The target is bacteriohemerythrin from Solidesulfovibrio.

Target sequence: MALLAWSDRLSVNIAEIDNQHHKLVDMVNELHDAMKSGKAETVLMRIVKELKQYAATHFALEEKYMKGNNYPEYQIHKTEHDKFVAKVVQVESDCNKGKCAMSMDILSFLSGWLVNHIKGTDKKYGPFLNNCGIH

Starting minibinder: NKEKEEEEKIEKEEAKIYEKELAKDLKKVKKSKASSSRKNLLKKLAIKRFRAQVAFFSEENEKKAYKKYYKIIKKILN

Computed backbone of the complex, before any changes:
Amino acid sequence: MALLAWSDRLSVNIAEIDNQHHKLVDMVNELHDAMKSGKAETVLMRIVKELKQYAATHFALEEKYMKGNNYPEYQIHKTEHDKFVAKVVQVESDCNKGKCAMSMDILSFLSGWLVNHIKGTDKKYGPFLNNCGIH
Amino acid sequence: NKEKEEEEKIEKEEAKIYEKELAKDLKKVKKSKASSSRKNLLKKLAIKRFRAQVAFFSEENEKKAYKKYYKIIKKILN
């Protein structure tokens, strides 16, 4: 069973964003599955690097929609994005220096952040952007 | 409203599935010949999975799932 099961409950009613959220969920599930099979060490750095790069691309799209449509909570939302990126960069840097956090701590951070961000912060922009014609 | 009530009904059915899978994983870990360190990791992963699955529920249904989760842990790991 996957760590994070994708369902329509996670939808923000914007197809491109939902697809990108699905890919982020898949990356976190891959780390979980590797830990469950005892193979986390072989994939951890690749997953962290890929998640960092994909999250930055995904956040850029969300910020473009929010800023381009004058979403009132854009700055608060962007601050959450910037903090996440900074944390992932720090995790990657620590791993490159041989000071990597335990895989469980990394998994807890990634899964907890993603769930809370989609459920709370991203859900707030859905109705607003839908009213602007973005679906 | 009706759509919200239907979603919460679906969440209750999903919770039963997630609870069954948590119990299955914890029983498998208890019977495992793996090291204590490995068993502890696998317990934490199963618990993390359950918490992540129910985090998308309404606040009320998430709280109900956590109460059931504590009973499952106590029953299997004690």
């Amino acid at each position: 069973m996957a760590l994070l099961a994708w369902s329509d409950r996670l939808s923000v009613n914007i197809a491109e964003i939902d697809n990108q959220h699905h890919k982020l969920v898949d990356m976190v599930n891959e780390l979980h599955d590797a830990m469950k099979s005892g193979k986390a060490e072989t994939v951890l750095m690749r997953i962290v690097k890929e998640l960092k790069q994909y999250a930055a691309t995904h956040f850029a799209l969300e910020e473009k929609y929010m800023k381009g449509n004058n979403y009132p909570e854009y700055q608060i939302h962007k601050t959450e994005h910037d903090k996440f990126v900074a944390k992932v960069v720090q995790v990657e840097s620590d791993c490159n220096k041989g000071k990597c956090a335990m895989s469980m701590d990394i998994l807890s951070f990634l899964s907890g952040w993603l769930v809370n961000h989609i459920k709370g912060t991203d859900k707030k922009y859905g109705p607003f952007l839908n009213n602007c014609g973005i679906h | 409203n009706k759509e919200k009530e239907e979603e919460e009904k679906i969440e209750k059915e999903e919770a039963k599935i997630y609870e069954k899978e948590l119990a299955k994983d914890l029983k498998k870990v208890k019977k495992s010949k793996a090291s204590s360190s490995r068993k502890n990791l696998l317990k934490k992963l199963a618990i993390k999975r359950f918490r992540a699955q129910v985090a998308f529920f309404s606040e009320e249904n998430e709280k109900k799932a956590y109460k059931k989760y504590y009973k499952i842990i106590k029953k299997i790991l004690n």

All structures here are computed, and every verdict on binding is a prediction rather than a measurement.

Trial 1 makes the binder replacements K44Q and E62Q. K44, in helix 2, rests against target M104, while E62, in helix 3, grazes target K119. Is the pair predicted to harm binding?

Result: No, it is predicted to help, and both carry forward. The glutamines keep the same partners, and binder E7 gains a salt bridge to target R9. Removing a charge beside the greasy M104 may help, but neither replacement is tested alone.

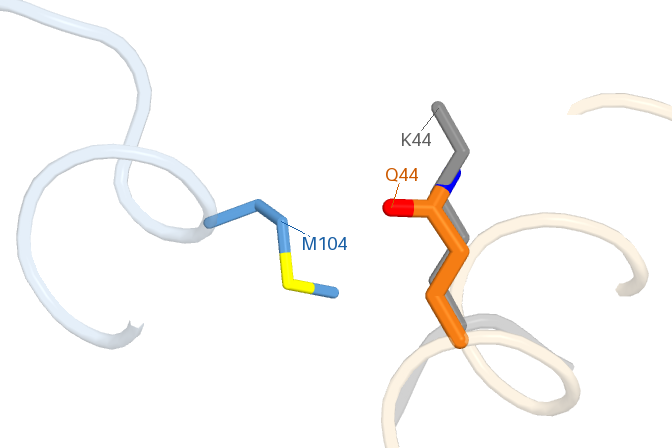
K44Q beside target M104, with the old side chain gray, the new one orange and target residues blue. Only one of the repeated predictions is pictured each time, with dashes for its possible hydrogen bonds; the text follows the consensus of the predictions, so the two can differ.

Trial 2 makes K48L in helix 2, where the lysine lies against target L3, L107 and S108 and hydrogen-bonds to S108. Compared with the best design so far, does this version have better predicted binding?

Result: Yes, predicted binding improves, and L48 stays. It keeps those neighbors and adds target M104, which binder L41 now also touches. Nonpolar packing probably makes up for losing the hydrogen bond and binder E7's salt bridge.

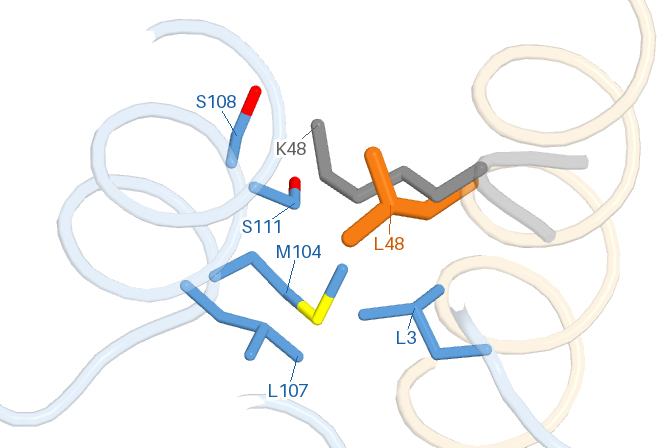
K48L among target L3, M104, L107 and S108.

Trial 3 makes A52N in helix 2, where the alanine only brushes target L3 and L4. Does it improve predicted affinity?

Result: No, predicted affinity is steady, so A52 remains. The asparagine reaches target L4, but a polar amide probably gains little against a leucine.

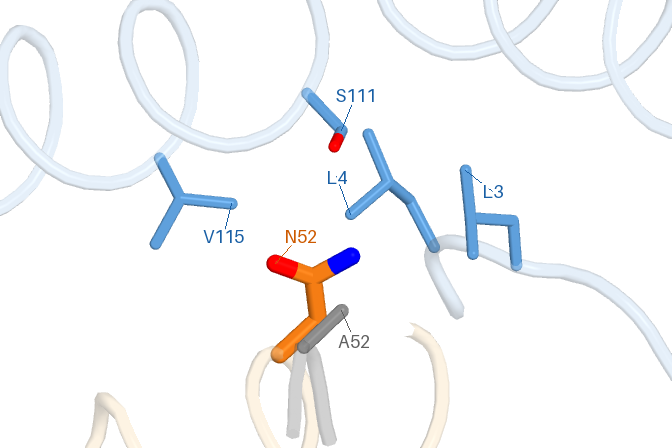
A52N near target L3, L4, S111 and V115.

Trial 4 combines E11N in helix 1 with L41T in helix 2. E11 grazes target R9, and L41 leans on target M104. What do they do to modelled binding?

Result: Nothing notable; modelled binding holds steady, and neither is kept. N11 hydrogen-bonds to R9, T41 shifts to target M35, and binder R49 loses its packing against target A2. These small gains and losses may cancel.

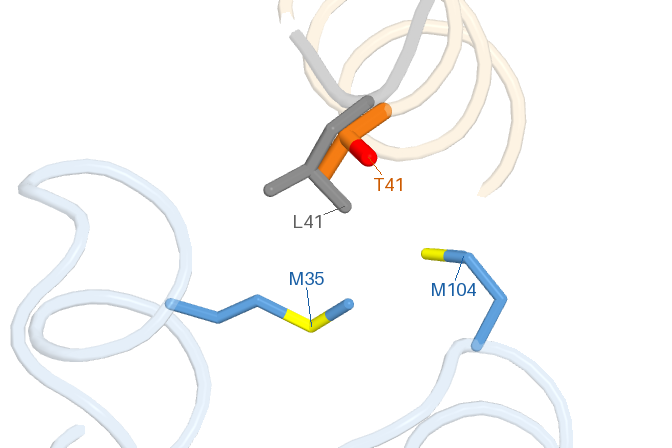
L41T beside target M35 and M104.

Trial 5 pairs A52L with F57L, in the loop after helix 2. A52 has only light contact with target L3 and L4, as does F57 with target R9 and K119. If both go in, does predicted binding go down?

Result: No, it goes up, and both are kept. L52 packs against target L3, L4 and S111, and binder R49 gains a hydrogen bond to the backbone of target A2. L57 makes no lasting contact. Leucine plausibly fills nonpolar space that alanine leaves empty, though the credit cannot be separated.

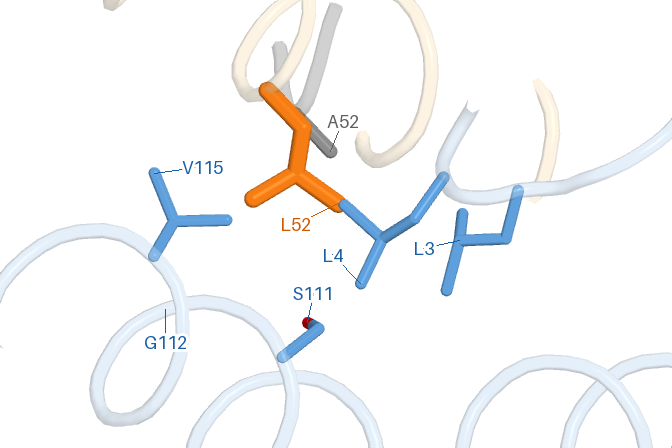
A52L among target L3, L4, S111 and V115.

Trial 6 makes L41I, R49Y and F56S, all in helix 2. L41 touches target M35 and M104. R49 lies along target M1 and L3 and bonds to the A2 backbone, while F56 covers target R9, L10, V115 and K119. Is recognition predicted to improve?

Result: No, predicted recognition worsens, and the set is dropped. I41 hardly reaches M104, Y49 keeps the packing but loses the hydrogen bond, and S56 leaves the interface. Binder E14 also loses its salt bridge to R9. Any of these losses could contribute.

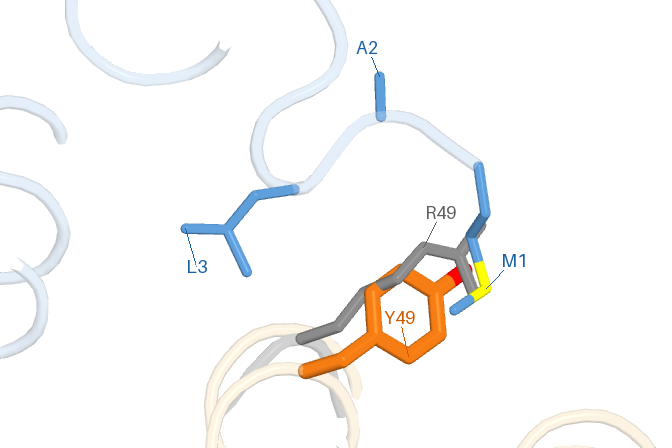
R49Y beside target M1, A2 and L3.

Trial 7 makes E21W in helix 1 and L45R in helix 2. E21 skims target M1, and L45 nestles against target H32, K36 and M104. Are these replacements expected to be deleterious?

Result: Yes, predicted binding is far worse, and both are discarded. W21 packs against M1, but R45 loses M104 and brings a positive charge close to K36. Binder R49's backbone bond also disappears. Charge repulsion and lost nonpolar packing are the likely costs.

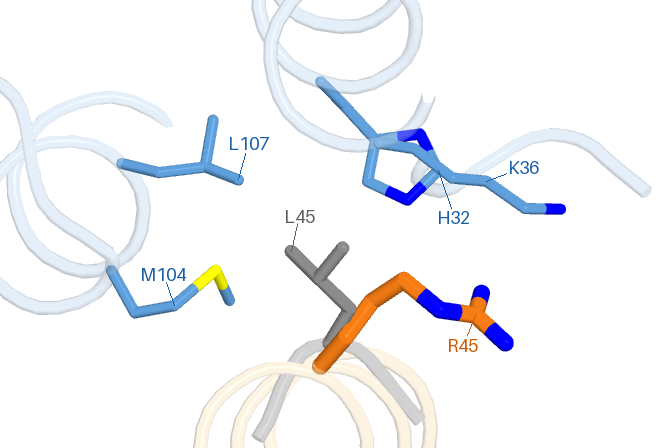
L45R near target H32, K36, M104 and L107.

Trial 8 makes E14V in helix 1 and L41F. E14 forms a salt bridge with target R9, and L41 contacts target M35 and M104. Does this version beat the best design so far in predicted binding?

Result: No, predicted binding declines sharply, and neither is kept. V14 loses the target, while F41 touches both methionines. The missing bridge or the bulkier ring may matter, but binder E11 picks up a bridge to R9, so the contacts do not fully explain so large a fall.

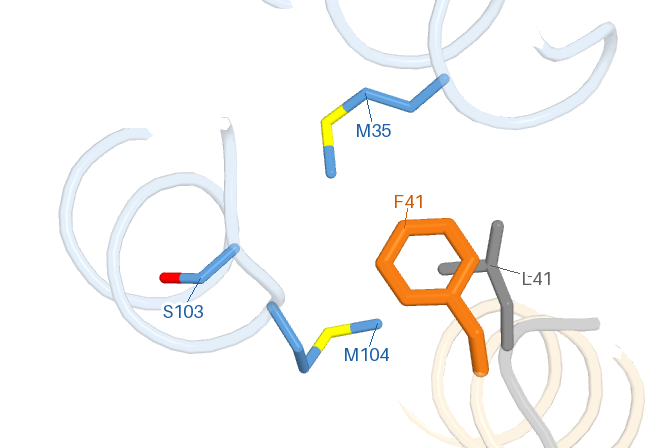
L41F beside target M35, S103 and M104.

Trial 9 makes L48V, R49E and L52K in helix 2. All three old residues touch target L3. L48 also meets target M104, L107 and S108, R49 meets M1 and the A2 backbone, and L52 meets L4 and S111. Would the modelled affinity improve?

Result: No, it drops steeply, and the set is rejected. The binder has no reliably predicted placement, so new contacts cannot be read. Shortening one leucine, charging another and reversing the charge at 49 may together undo the packing around L3.

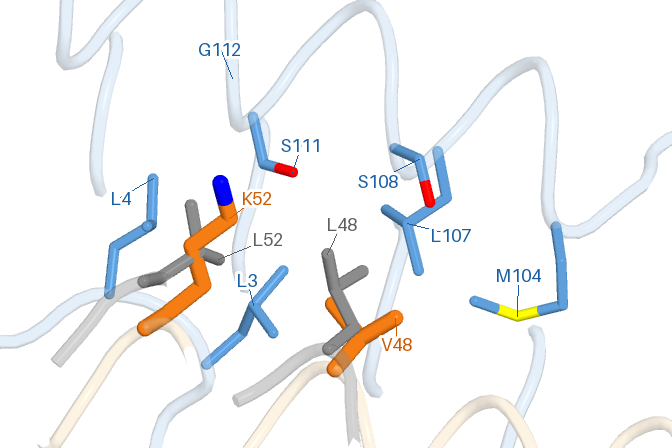
L52K and L48V near target L3, L4, M104, L107, S108 and S111.

Trial 10 makes E14K, R38A and L52F. E14 pairs with target R9. R38, in helix 2, hydrogen-bonds to the backbone of target K36, and L52 sits against target L3, L4 and S111. What happens to predicted binding?

Result: It weakens greatly, and none is kept. K14 and A38 both lose the target. F52 reaches further, to target G112 and V115, but binder L48, A55 and F56 each give up a contact. The ring may crowd its neighbors, and the lost polar anchors could matter as much.

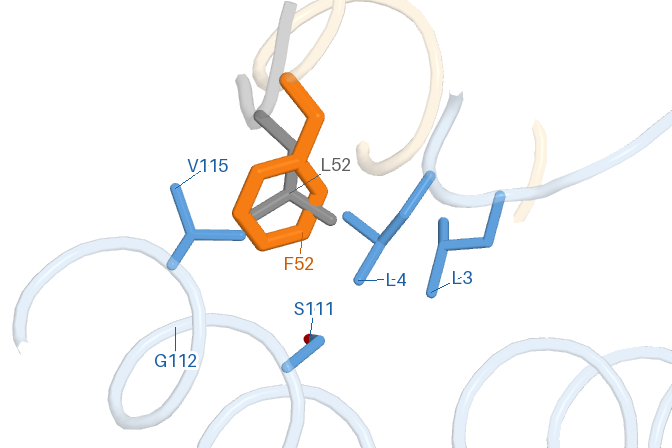
L52F among target L3, L4, S111, G112 and V115.

Trial 11 makes D25E in helix 1, with Q53N and F56L in helix 2. D25 and Q53 have no lasting target contact, while F56 lies against target R9, L10, V115 and K119. With these in place, does predicted binding fall?

Result: No, it rises, and all three carry forward. The longer E25 reaches target M1 and forms a salt bridge with target K36, and N53 hydrogen-bonds to the backbone of target L3. L56 retains R9 and L10, and binder E7 and E11 both bridge to R9. The added polar links probably help, although no replacement is isolated.

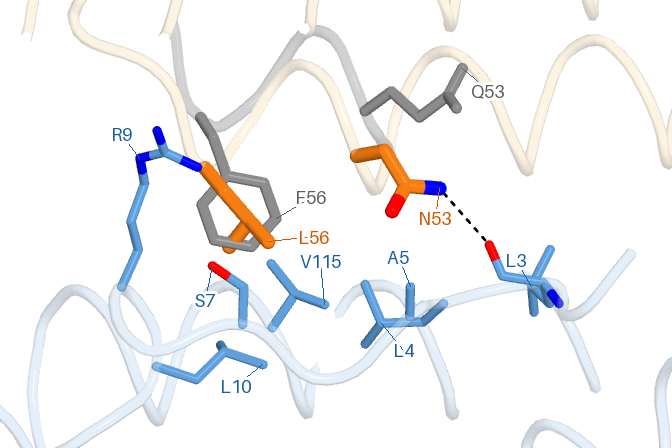
F56L and Q53N near target L3, R9, L10 and V115.

Trial 12 makes E11Q, E21K and L48K. E11 bridges to target R9, E21 touches target M1, and L48 contacts target L3, M104, L107 and S108. Do they confer better predicted recognition?

Result: No, predicted recognition is essentially unaffected, and the best design so far stands. Q11 touches R9 without a salt bridge, K21 still meets M1, and K48 loses only L107. Lysine's long carbon chain may stand in for leucine here, so the advantage seen in trial 2 may depend on context.

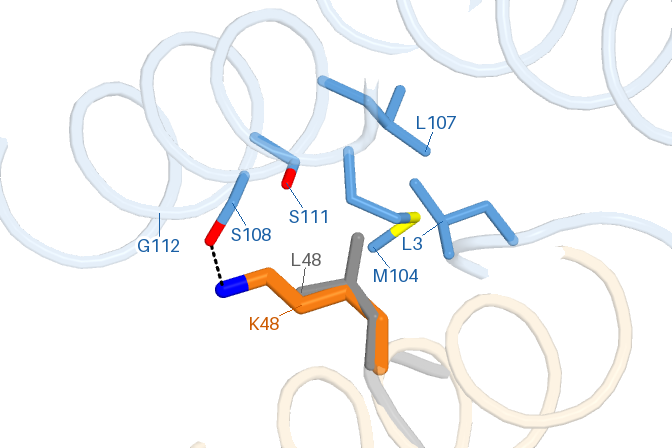
L48K among target L3, M104, L107 and S108.

Trial 13 makes E11Y and L57I. E11 has its salt bridge to target R9, which the loop residue L57 just brushes. Is this pair predicted to damage binding?

Result: Yes, predicted binding suffers, and both are dropped. Y11 packs against R9, I57 still only brushes it, and binder E7 loses its bridge too. Weaker charge pairing may contribute, but trial 12 tolerates an uncharged residue at 11, so that is unlikely to be the whole explanation.

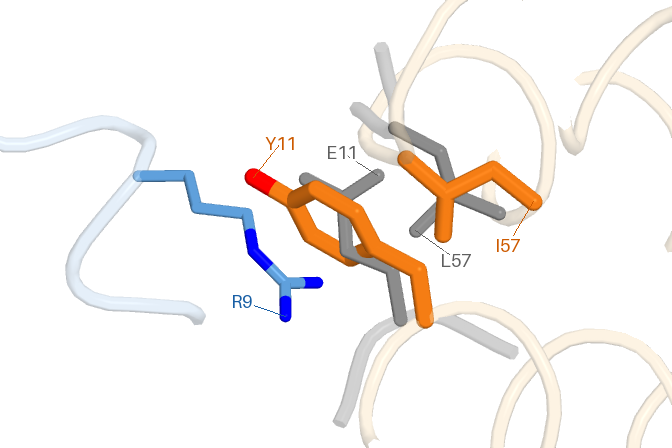
E11Y and L57I beside target R9.

Trial 14 makes L41M and L45K. L41 rests on target M104, and L45 on target H32, M35, K36 and M104. Relative to the best design so far, is predicted binding improved?

Result: No, it declines sharply, and neither stays. M41 keeps M104, but K45 loses both methionines and sets its charge near K36, whose salt bridge with binder E25 breaks. As in trial 7, a positive residue at 45 seems ill suited to this spot.

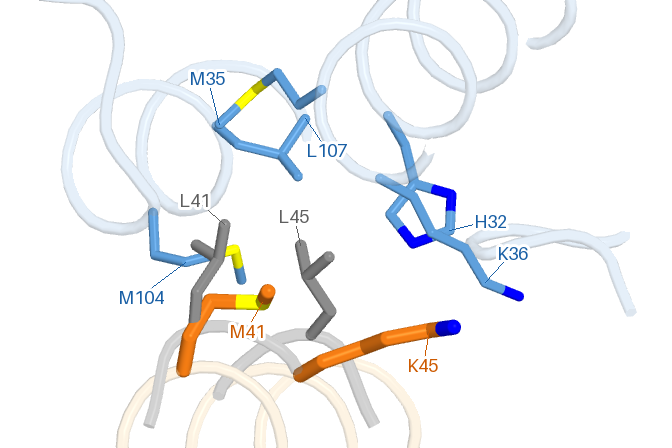
L45K and L41M near target H32, M35, K36 and M104.

Trial 15 makes L45V and R49L. L45 spans target H32, M35, K36 and M104, while R49 touches target M1 and L3 and bonds to the A2 backbone. Is affinity expected to improve?

Result: No, predicted affinity drops steeply, and both are discarded. V45 loses M35 and K36, and L49 keeps the packing without the hydrogen bond. Binder E25, R38 and N53 lose polar links as well. Nonpolar character alone seems insufficient: leucine's reach and arginine's bonding may both count.

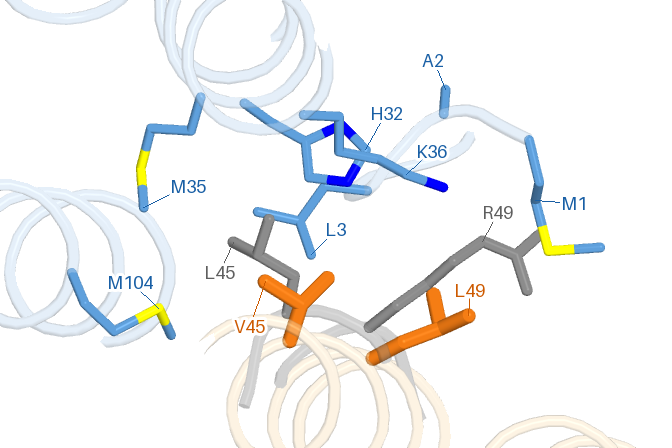
L45V and R49L near target M1, A2, L3, H32, M35, K36 and M104.

Trial 16 makes L52N, with Y69A in helix 3. L52 contacts target L3, S111 and V115, and Y69 has no lasting target contact. How does computed binding respond?

Result: It weakens, and neither is kept. N52 touches target L4 and hydrogen-bonds to S111 but gives up L3 and V115, and binder N53 loses its backbone bond. In line with trial 3, asparagine seems a poor substitute for nonpolar bulk. A69 stays off the target but could affect the binder's fold.

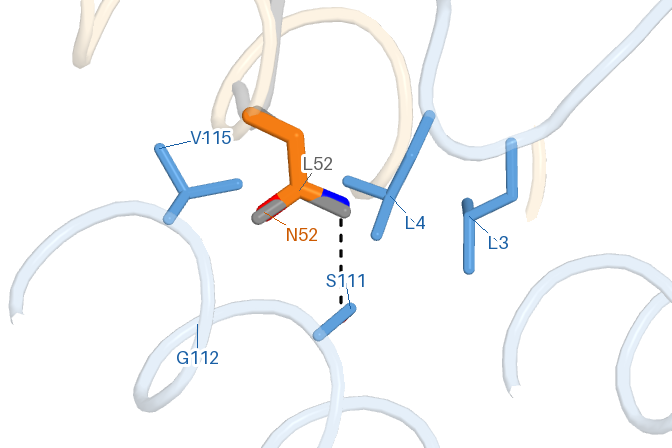
L52N among target L3, L4, S111 and V115.

Trial 17 makes E7I and E25H in helix 1, with L42S in helix 2. E7 bridges to target R9, E25 touches target M1 and bridges to target K36, and L42 lies against K36. Does predicted binding go down?

Result: Yes, it drops, and the set is rejected. None of the new residues holds a steady contact. Binder R49 gains a hydrogen bond to target H32 but sits near the like-charged K36. The lost salt bridges and packing probably outweigh that gain.

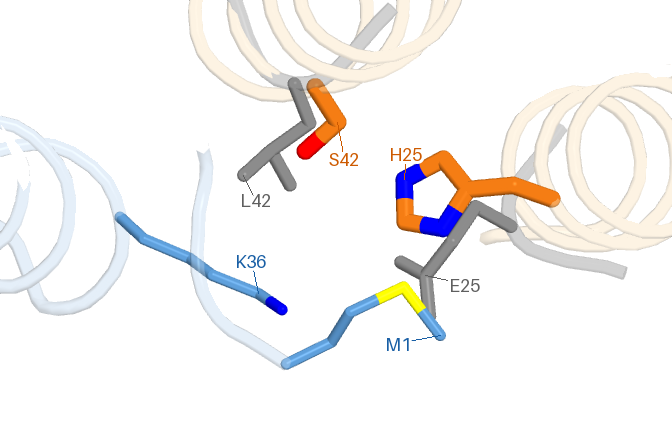
E25H and L42S near target M1 and K36.

The best design overall comes from trial 11 and carries D25E, K44Q, K48L, A52L, Q53N, F56L, F57L and E62Q. Its interface is confidently modelled, and it is predicted to bind far better than the starting design.

Final sequence: NKEKEEEEKIEKEEAKIYEKELAKELKKVKKSKASSSRKNLLKQLAILRFRLNVALLSEENQKKAYKKYYKIIKKILN

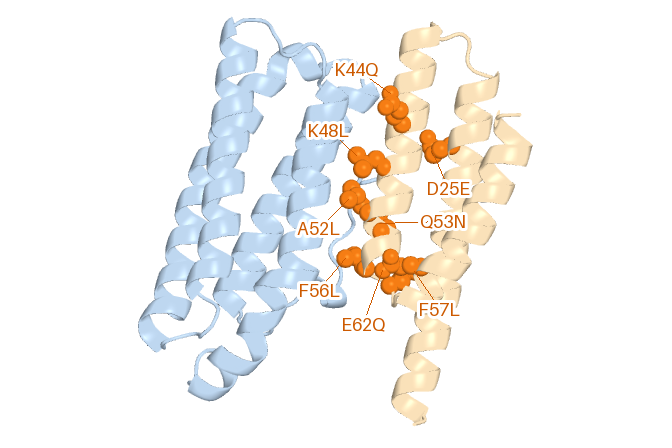
The final complex, with the target pale blue, the binder pale orange and the side chains that differ from the start as orange spheres.

The predictions favor a row of leucines along binder helix 2. L45 meets target H32, M35, K36 and M104, L48 meets L3, M104, L107 and S108, and L52 meets L3, S111 and V115. Binder L41, L42 and L56 extend this packing, and the neutral Q44 lies beside target M104.

Around that core, they favor acids facing the target's positive residues: binder E7, E11 and E14 toward R9, and E25 toward K36. They also favor hydrogen bonds to the target's backbone, from binder R38 to M35 and K36, R49 to A2, N53 to L3, and the A55 backbone to K119.

Binder positions 11, 21 and 48 show some tolerance. The predictions disfavor designs with a positive or shorter residue at 45, a polar or aromatic residue in place of L52, or the loss of E14 or R49, though each of these warnings comes from replacements made in combination.